Researcher: What surface does this 76-residue minibinder cover on its target, a stress-response A/B barrel domain-containing protein from Hyphomicrobiales?

The target sequence: MIQHCVFLRFKAAVQEAEKQAIYAAIADLKDVVPGMLEVKAGANVSPEGLASGYNDGFIVTFEDEMVRDYYLKHPKHVEVGERIVGATDGGLAGILVFDLAH

The starting binder: RSLSEEEVAAVFARLSPFLFEEAKRFRERKKGEGVTQNDLYAFLKSAAAGRSDFDALDSAEKAQLLFDVIAAVERQ

In silico complex, binder last:
Amino acid sequence: MIQHCVFLRFKAAVQEAEKQAIYAAIADLKDVVPGMLEVKAGANVSPEGLASGYNDGFIVTFEDEMVRDYYLKHPKHVEVGERIVGATDGGLAGILVFDLAH
Amino acid sequence: RSLSEEEVAAVFARLSPFLFEEAKRFRERKKGEGVTQNDLYAFLKSAAAGRSDFDALDSAEKAQLLFDVIAAVERQ
């Protein structure tokens, strides 16, 4: 099982509605990716001051690495990925990805 | 080395009929038990594992093959 964790530094001008639209577009991929099990998204609520500007994000649960890789290549995911890059501070630099296998 | 598009298509053509029949038998065996797409995926992954031509596919290609078979079975 894969937890695909995506932590984001959104540009200051990005509104909550745009963040929610991005998350909804990710969640919609569940309809076309068998084995995409769950999407959780929201603000970083850690009180420790250790976020390094990654104040928002989402976590996708996949059955395995094959499903994760299919998702990454899916045209609808590529579109949302471009939308995310346009919304993050520093583009790719504002995206931190951590994949946990268990 | 990765396979060409033509080599991938050849693997799909060889494995799809076999996996389709395996999925149909699995689904018929479980009739009335509520077989999900995830149940089919897990079963087909096990049925394909260790076959040299399946193993030569990359991870996304492996998932694509299994999803194509699931879609075909569900159209039945």

Modeller: Binder helices 2 and 4 cover the target's loop around Pro34 and Gly35, its acidic Glu63 and Asp64, and a helix bearing Met66, Val67, Asp69, Tyr70 and Lys73. All structures and outcomes here are computed, not measured.

Researcher: Binder Lys62, in helix 4, rests against target Met66. How would valine in its place fare?

Modeller: Likely worse than the starting design. No reliable pose emerges, but a short, branched side chain may cover methionine less well than lysine's long stem.

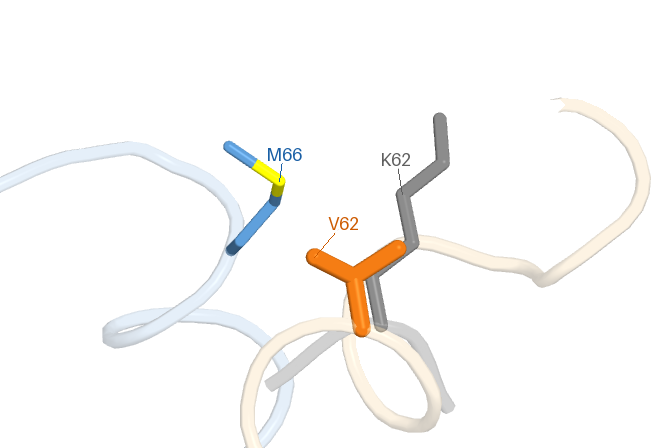
Valine in place of Lys62 near target Met66, with the old side chain gray, the new orange and the target blue. In every panel, a dashed line is a polar contact in that particular model; only those that persist from model to model count as bonds in the text.

Researcher: Does tyrosine in place of that same Lys62 hurt binding?

Modeller: Yes, predicted binding suffers badly, again without a dependable pose. Both replacements lose flexibility and charge, so either could matter.

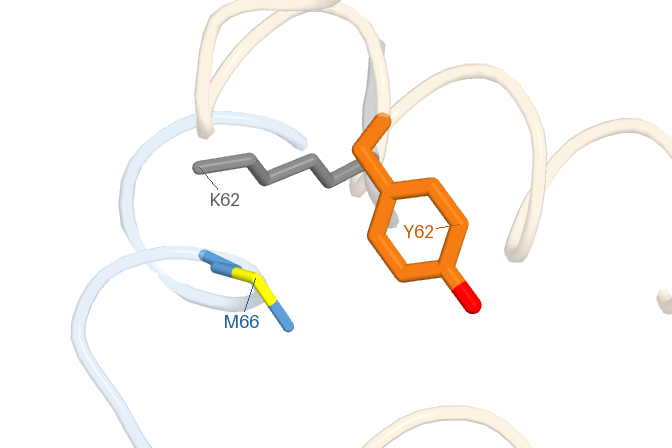
Tyrosine in place of Lys62, overlaid on the earlier pose beside target Met66.

Researcher: Binder Ala60, in helix 4, touches target Asp69 and Lys73. With valine there, does binding go down?

Modeller: No, predicted binding rises sharply, making this the best design so far. Valine keeps both neighbours. Binder Asn38 gains target Leu37 and binder Tyr41 gains Pro34 and Gly35, while binder Gln64 loses Tyr70. The benefit may come from reseating helix 2.

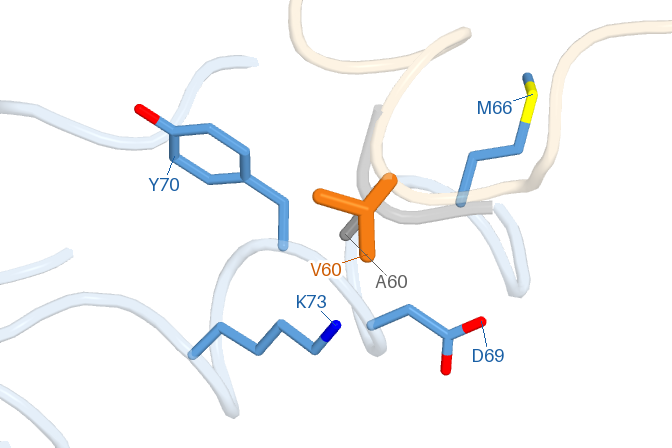
Valine in place of Ala60, with target Met66, Asp69, Tyr70 and Lys73.

Researcher: Binder Ser59, early in helix 4, touches target Met66 and Asp69, hydrogen-bonding to the latter. Say whether glycine there raises binding.

Modeller: It doesn't; it lowers predicted binding. Glycine only grazes Met66, and although binder Gln64 regains Tyr70, the lost hydrogen bond probably costs more.

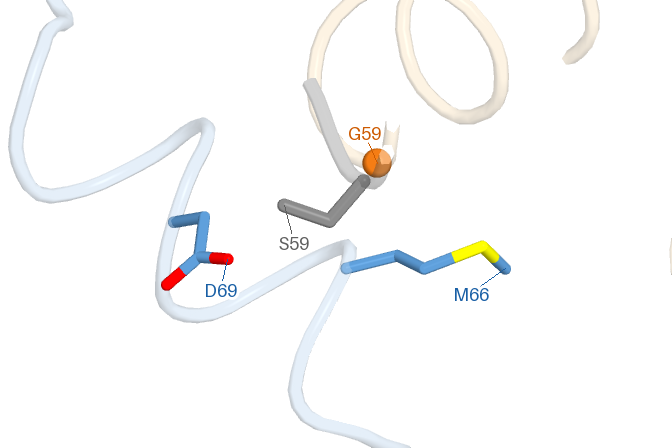
Glycine in place of Ser59, with target Met66 and Asp69.

Researcher: Binder Glu33, in a loop, has no lasting target contact. How would glutamine there fare?

Modeller: Likely on par with the best design so far. Glutamine also stays clear of the target, so this charge seems unimportant.

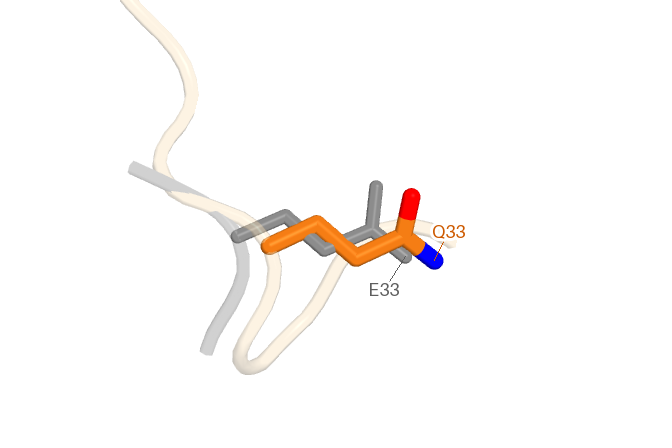
Glutamine in place of Glu33, with no target residue close enough to draw.

Researcher: One variant combines arginine in place of Ala42, alanine in place of Phe67 and methionine in place of Glu74. Ala42, in helix 2, grazes target Glu63. In helix 4, Phe67 lies against target Val33, Pro34, Val67 and Tyr70, while Glu74 has no steady partner. Does this hurt binding?

Modeller: No, it is predicted to help, and all three edits carry forward. Arg42 forms a salt bridge with Glu63, Ala67 keeps only Pro34 and Tyr70, and Met74 stays off the target. Binder Gln37 gains a hydrogen bond to target Lys30's backbone, Gln64 regains Tyr70, and Tyr41 picks up Met66 as binder Lys45 leaves it. Charge pairing or relief of crowding could contribute, but no edit can be credited alone.

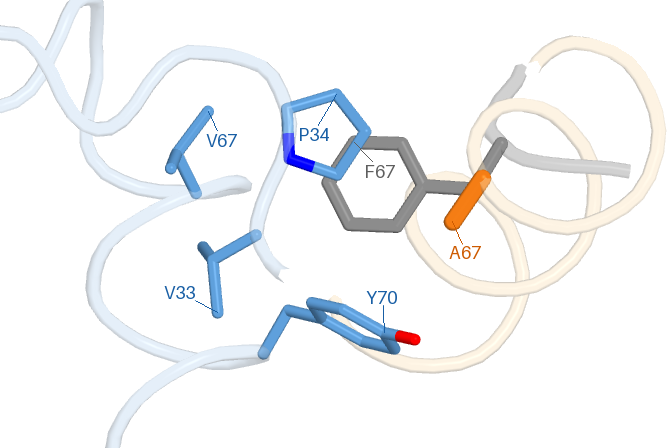
Alanine in place of Phe67, with target Val33, Pro34, Val67 and Tyr70.

Researcher: Another combines phenylalanine in place of Gln37, asparagine in place of Tyr41 and lysine in place of Leu66. In helix 2, Gln37 bonds to target Lys30 and touches Pro34, while Tyr41 spans Pro34, Gly35, Glu63, Asp64, Met66 and Val67, hydrogen-bonding to Asp64. Leu66, in helix 4, brushes target Met66. Does binding go down?

Modeller: Yes, predicted binding falls steeply, and no pose is trustworthy. Losing tyrosine's broad ring is a plausible cause, though the edits cannot be separated.

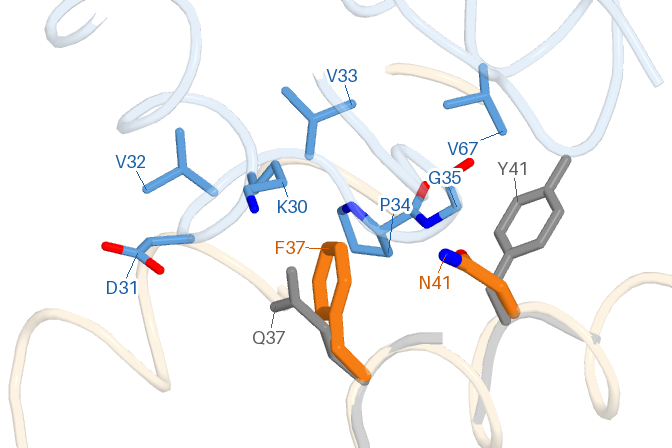
Asparagine in place of Tyr41 and phenylalanine in place of Gln37, overlaid on the earlier pose near target Lys30, Pro34, Gly35 and Val67.

Researcher: Say whether methionine in place of Gln37, which meets target Lys30 and Pro34, raises binding.

Modeller: It doesn't; predicted binding is flat. Methionine gives up the hydrogen bond and lies against Asp31 and Pro34, so packing may compensate.

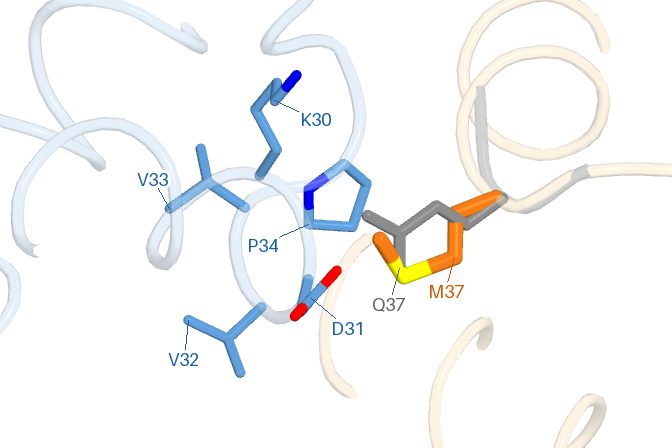
Methionine in place of Gln37, with target Lys30, Asp31 and Pro34.

Researcher: How would histidine in place of Ser59, the partner of target Asp69, fare?

Modeller: Likely level with the best design so far. Histidine keeps the hydrogen bond and touches Met66, which binder Tyr41 loses. Taken with glycine, this suggests that bonding matters more than size.

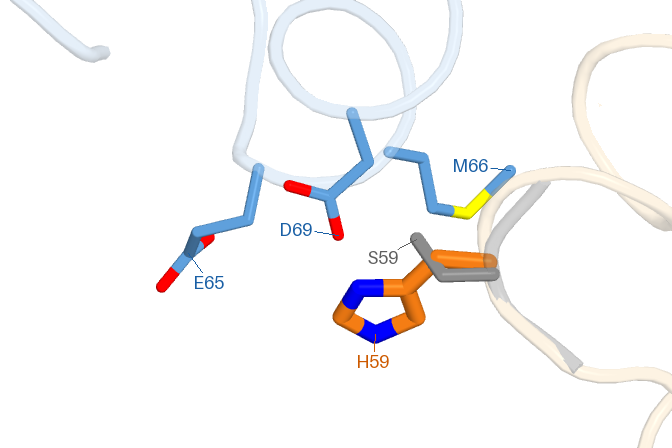
Histidine in place of Ser59, with target Glu65, Met66 and Asp69.

Researcher: Binder Val60 now touches only target Asp69. Does arginine in its place hurt binding?

Modeller: No, it is predicted to be essentially neutral. Arginine reaches Asp69 and Lys73, and binder Ser59 regains Met66. Attraction to the aspartate may offset repulsion from the lysine.

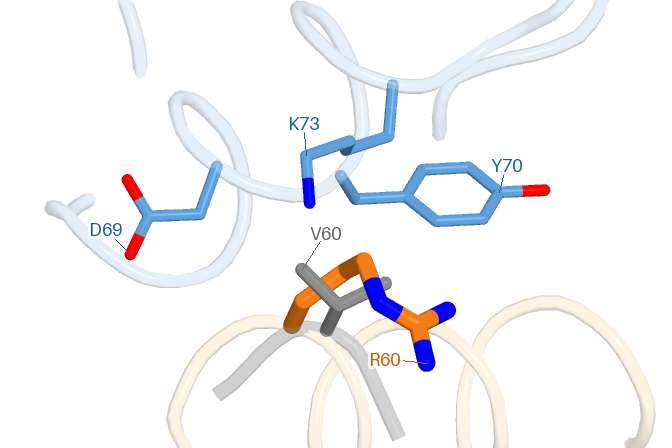
Arginine in place of Val60, with target Asp69, Tyr70 and Lys73.

Researcher: With lysine in place of Val60 beside target Asp69, does binding go down?

Modeller: Yes, predicted binding drops sharply. The lysine touches only target Lys73, and binder Tyr41 loses Met66. Unlike arginine, it may meet a like charge without a compensating contact to Asp69.

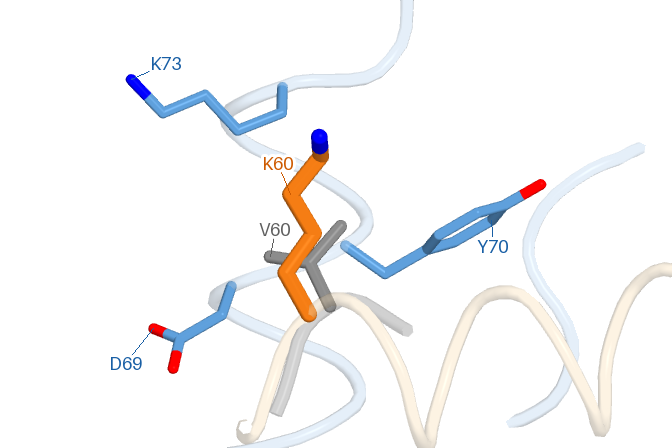
Lysine in place of Val60, with target Asp69, Tyr70 and Lys73.

Researcher: Binder Tyr41 bridges the target's Pro34 loop and the stretch from Glu63 to Val67. Say whether histidine there raises binding.

Modeller: It doesn't; predicted binding weakens. Histidine keeps the Asp64 hydrogen bond but packs against neither Asp64 nor Met66. Binder Arg42 loses packing on Glu63, while Lys45 regains Met66. The smaller ring probably fills this space less well.

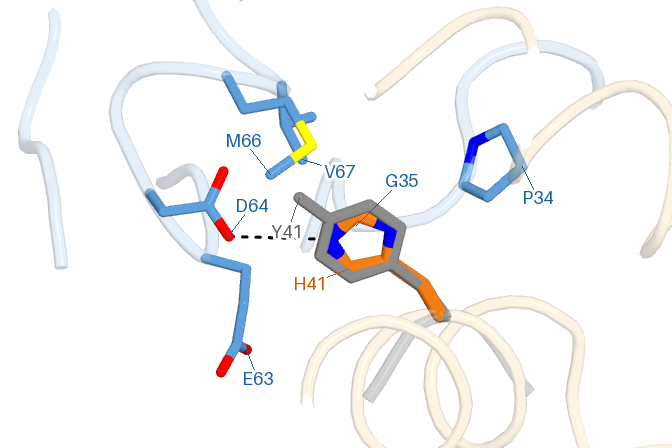
Histidine in place of Tyr41, with target Pro34, Gly35, Glu63, Asp64, Met66 and Val67.

Researcher: Binder Gln64, in helix 4, leans on target Tyr70. How would arginine there fare?

Modeller: Likely about the same. Arginine leans there too, suggesting that either stem serves and the charge adds little.

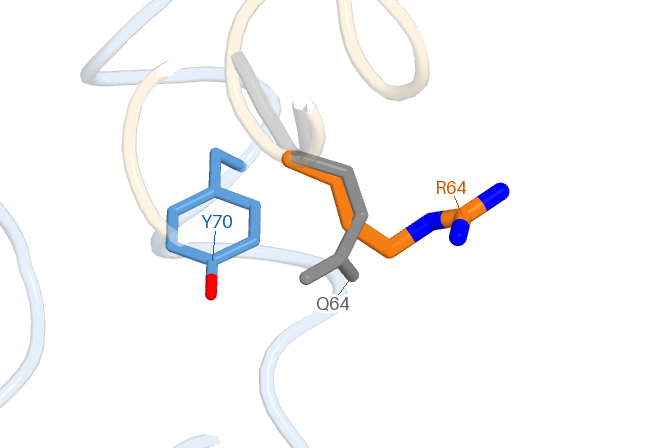
Arginine in place of Gln64, with target Tyr70.

Researcher: Does alanine in place of Val60, next to target Asp69, hurt binding?

Modeller: No, it is predicted to help, giving a new best design so far. Alanine touches Asp69 and Lys73, while binder Tyr41 loses Met66. The contacts don't explain why the earlier preference reverses; perhaps the three intervening edits change what fits.

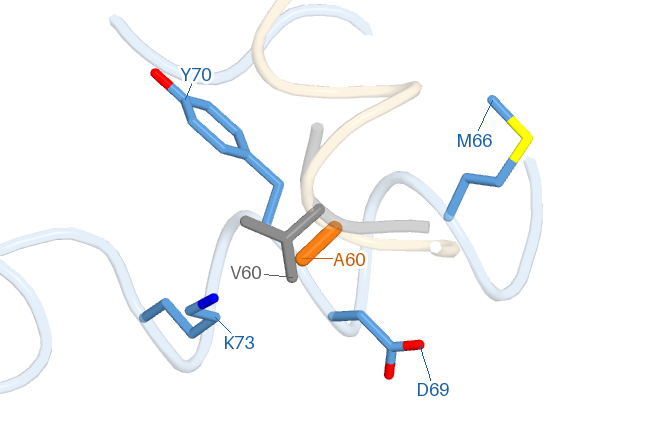
Alanine in place of Val60, with target Met66, Asp69, Tyr70 and Lys73.

Researcher: Binder Arg42 forms a salt bridge with target Glu63. With lysine there, does binding go down?

Modeller: No, predicted binding stays level. Lysine touches Glu63 without the bridge, so a long, positive side chain nearby may suffice.

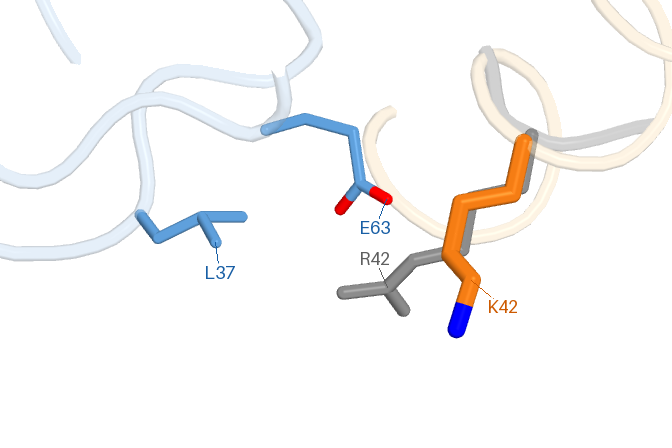
Lysine in place of Arg42, with target Leu37 and Glu63.

Researcher: Binder Asn38, in helix 2, hydrogen-bonds to target Gly35's backbone and touches Leu37. Say whether serine there raises binding.

Modeller: It doesn't; it lowers predicted binding. Serine keeps the bond but misses Leu37, and binder Gln37 shifts its backbone bond from Lys30 to Asp31. Asparagine's extra reach probably matters.

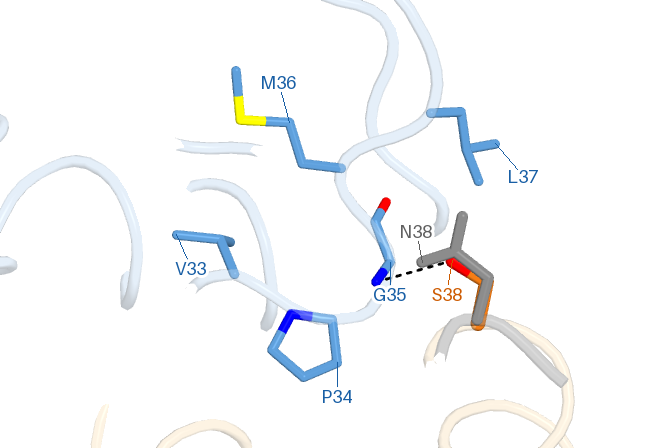
Serine in place of Asn38, with target Pro34, Gly35 and Leu37.

Researcher: Consider glycine in place of Asn38, aspartate in place of Lys45 and asparagine in place of Ala67. Asn38 holds target Gly35 and Leu37, Lys45 in helix 2 forms a salt bridge with Asp64, and Ala67 touches Pro34 and Tyr70. How would that fare?

Modeller: Likely far worse, with no convincing pose. Removing a bonding side chain, facing Asp64 with another acid and putting an amide against nonpolar rings could each contribute.

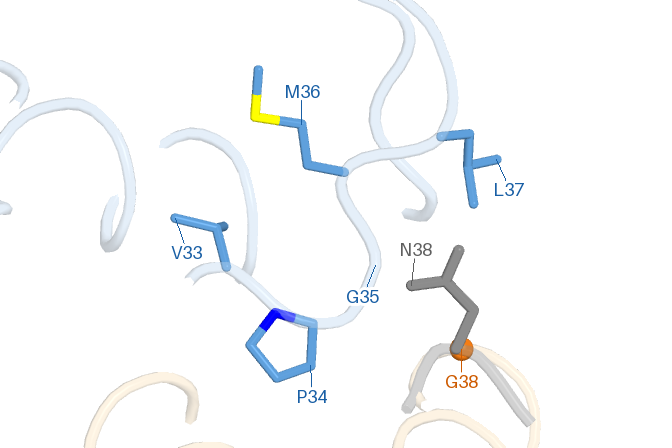
Glycine in place of Asn38, overlaid on the earlier pose near target Pro34, Gly35 and Leu37.

Researcher: Which design is best overall?

Modeller: The one with Arg42, Ala67 and Met74, and Ala60 restored. It is predicted to bind far better than the start, with a confidently modelled interface.

Its sequence: RSLSEEEVAAVFARLSPFLFEEAKRFRERKKGEGVTQNDLYRFLKSAAAGRSDFDALDSAEKAQLLADVIAAVMRQ

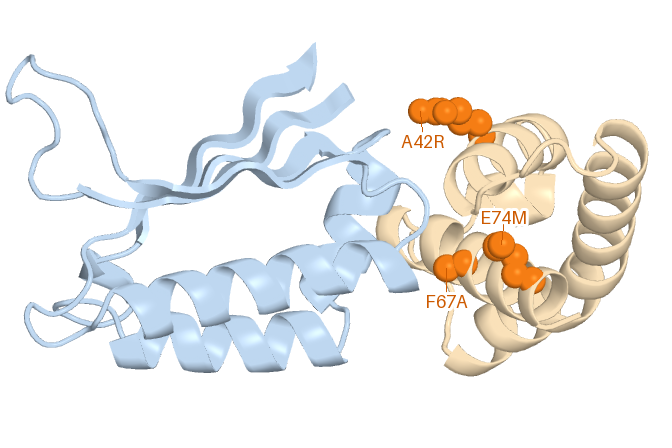
The final complex, with the target pale blue, the binder pale orange and side chains that differ from the start as orange spheres.

Researcher: What does this target want from a binder?

Modeller: On helix 2, the predictions favor a large aromatic residue, Tyr41, bonding to target Asp64, and Asn38 reaching both Gly35 and Leu37. Positive side chains at 42 and 45 face Glu63 and Asp64, while 37 accepts glutamine or methionine.

On helix 4, they favor a hydrogen-bonding partner for target Asp69 at 59, flexible Lys62 over Met66, and a small nonpolar residue at 60, its best size depending on context. Binder Ala63, Gln64, Ala67 and Ile70 complete the packing across Met66, Tyr70 and Pro34. The predictions argue against smaller side chains at 38 and 41, glycine at 59, lysine at 60, and valine or tyrosine at 62.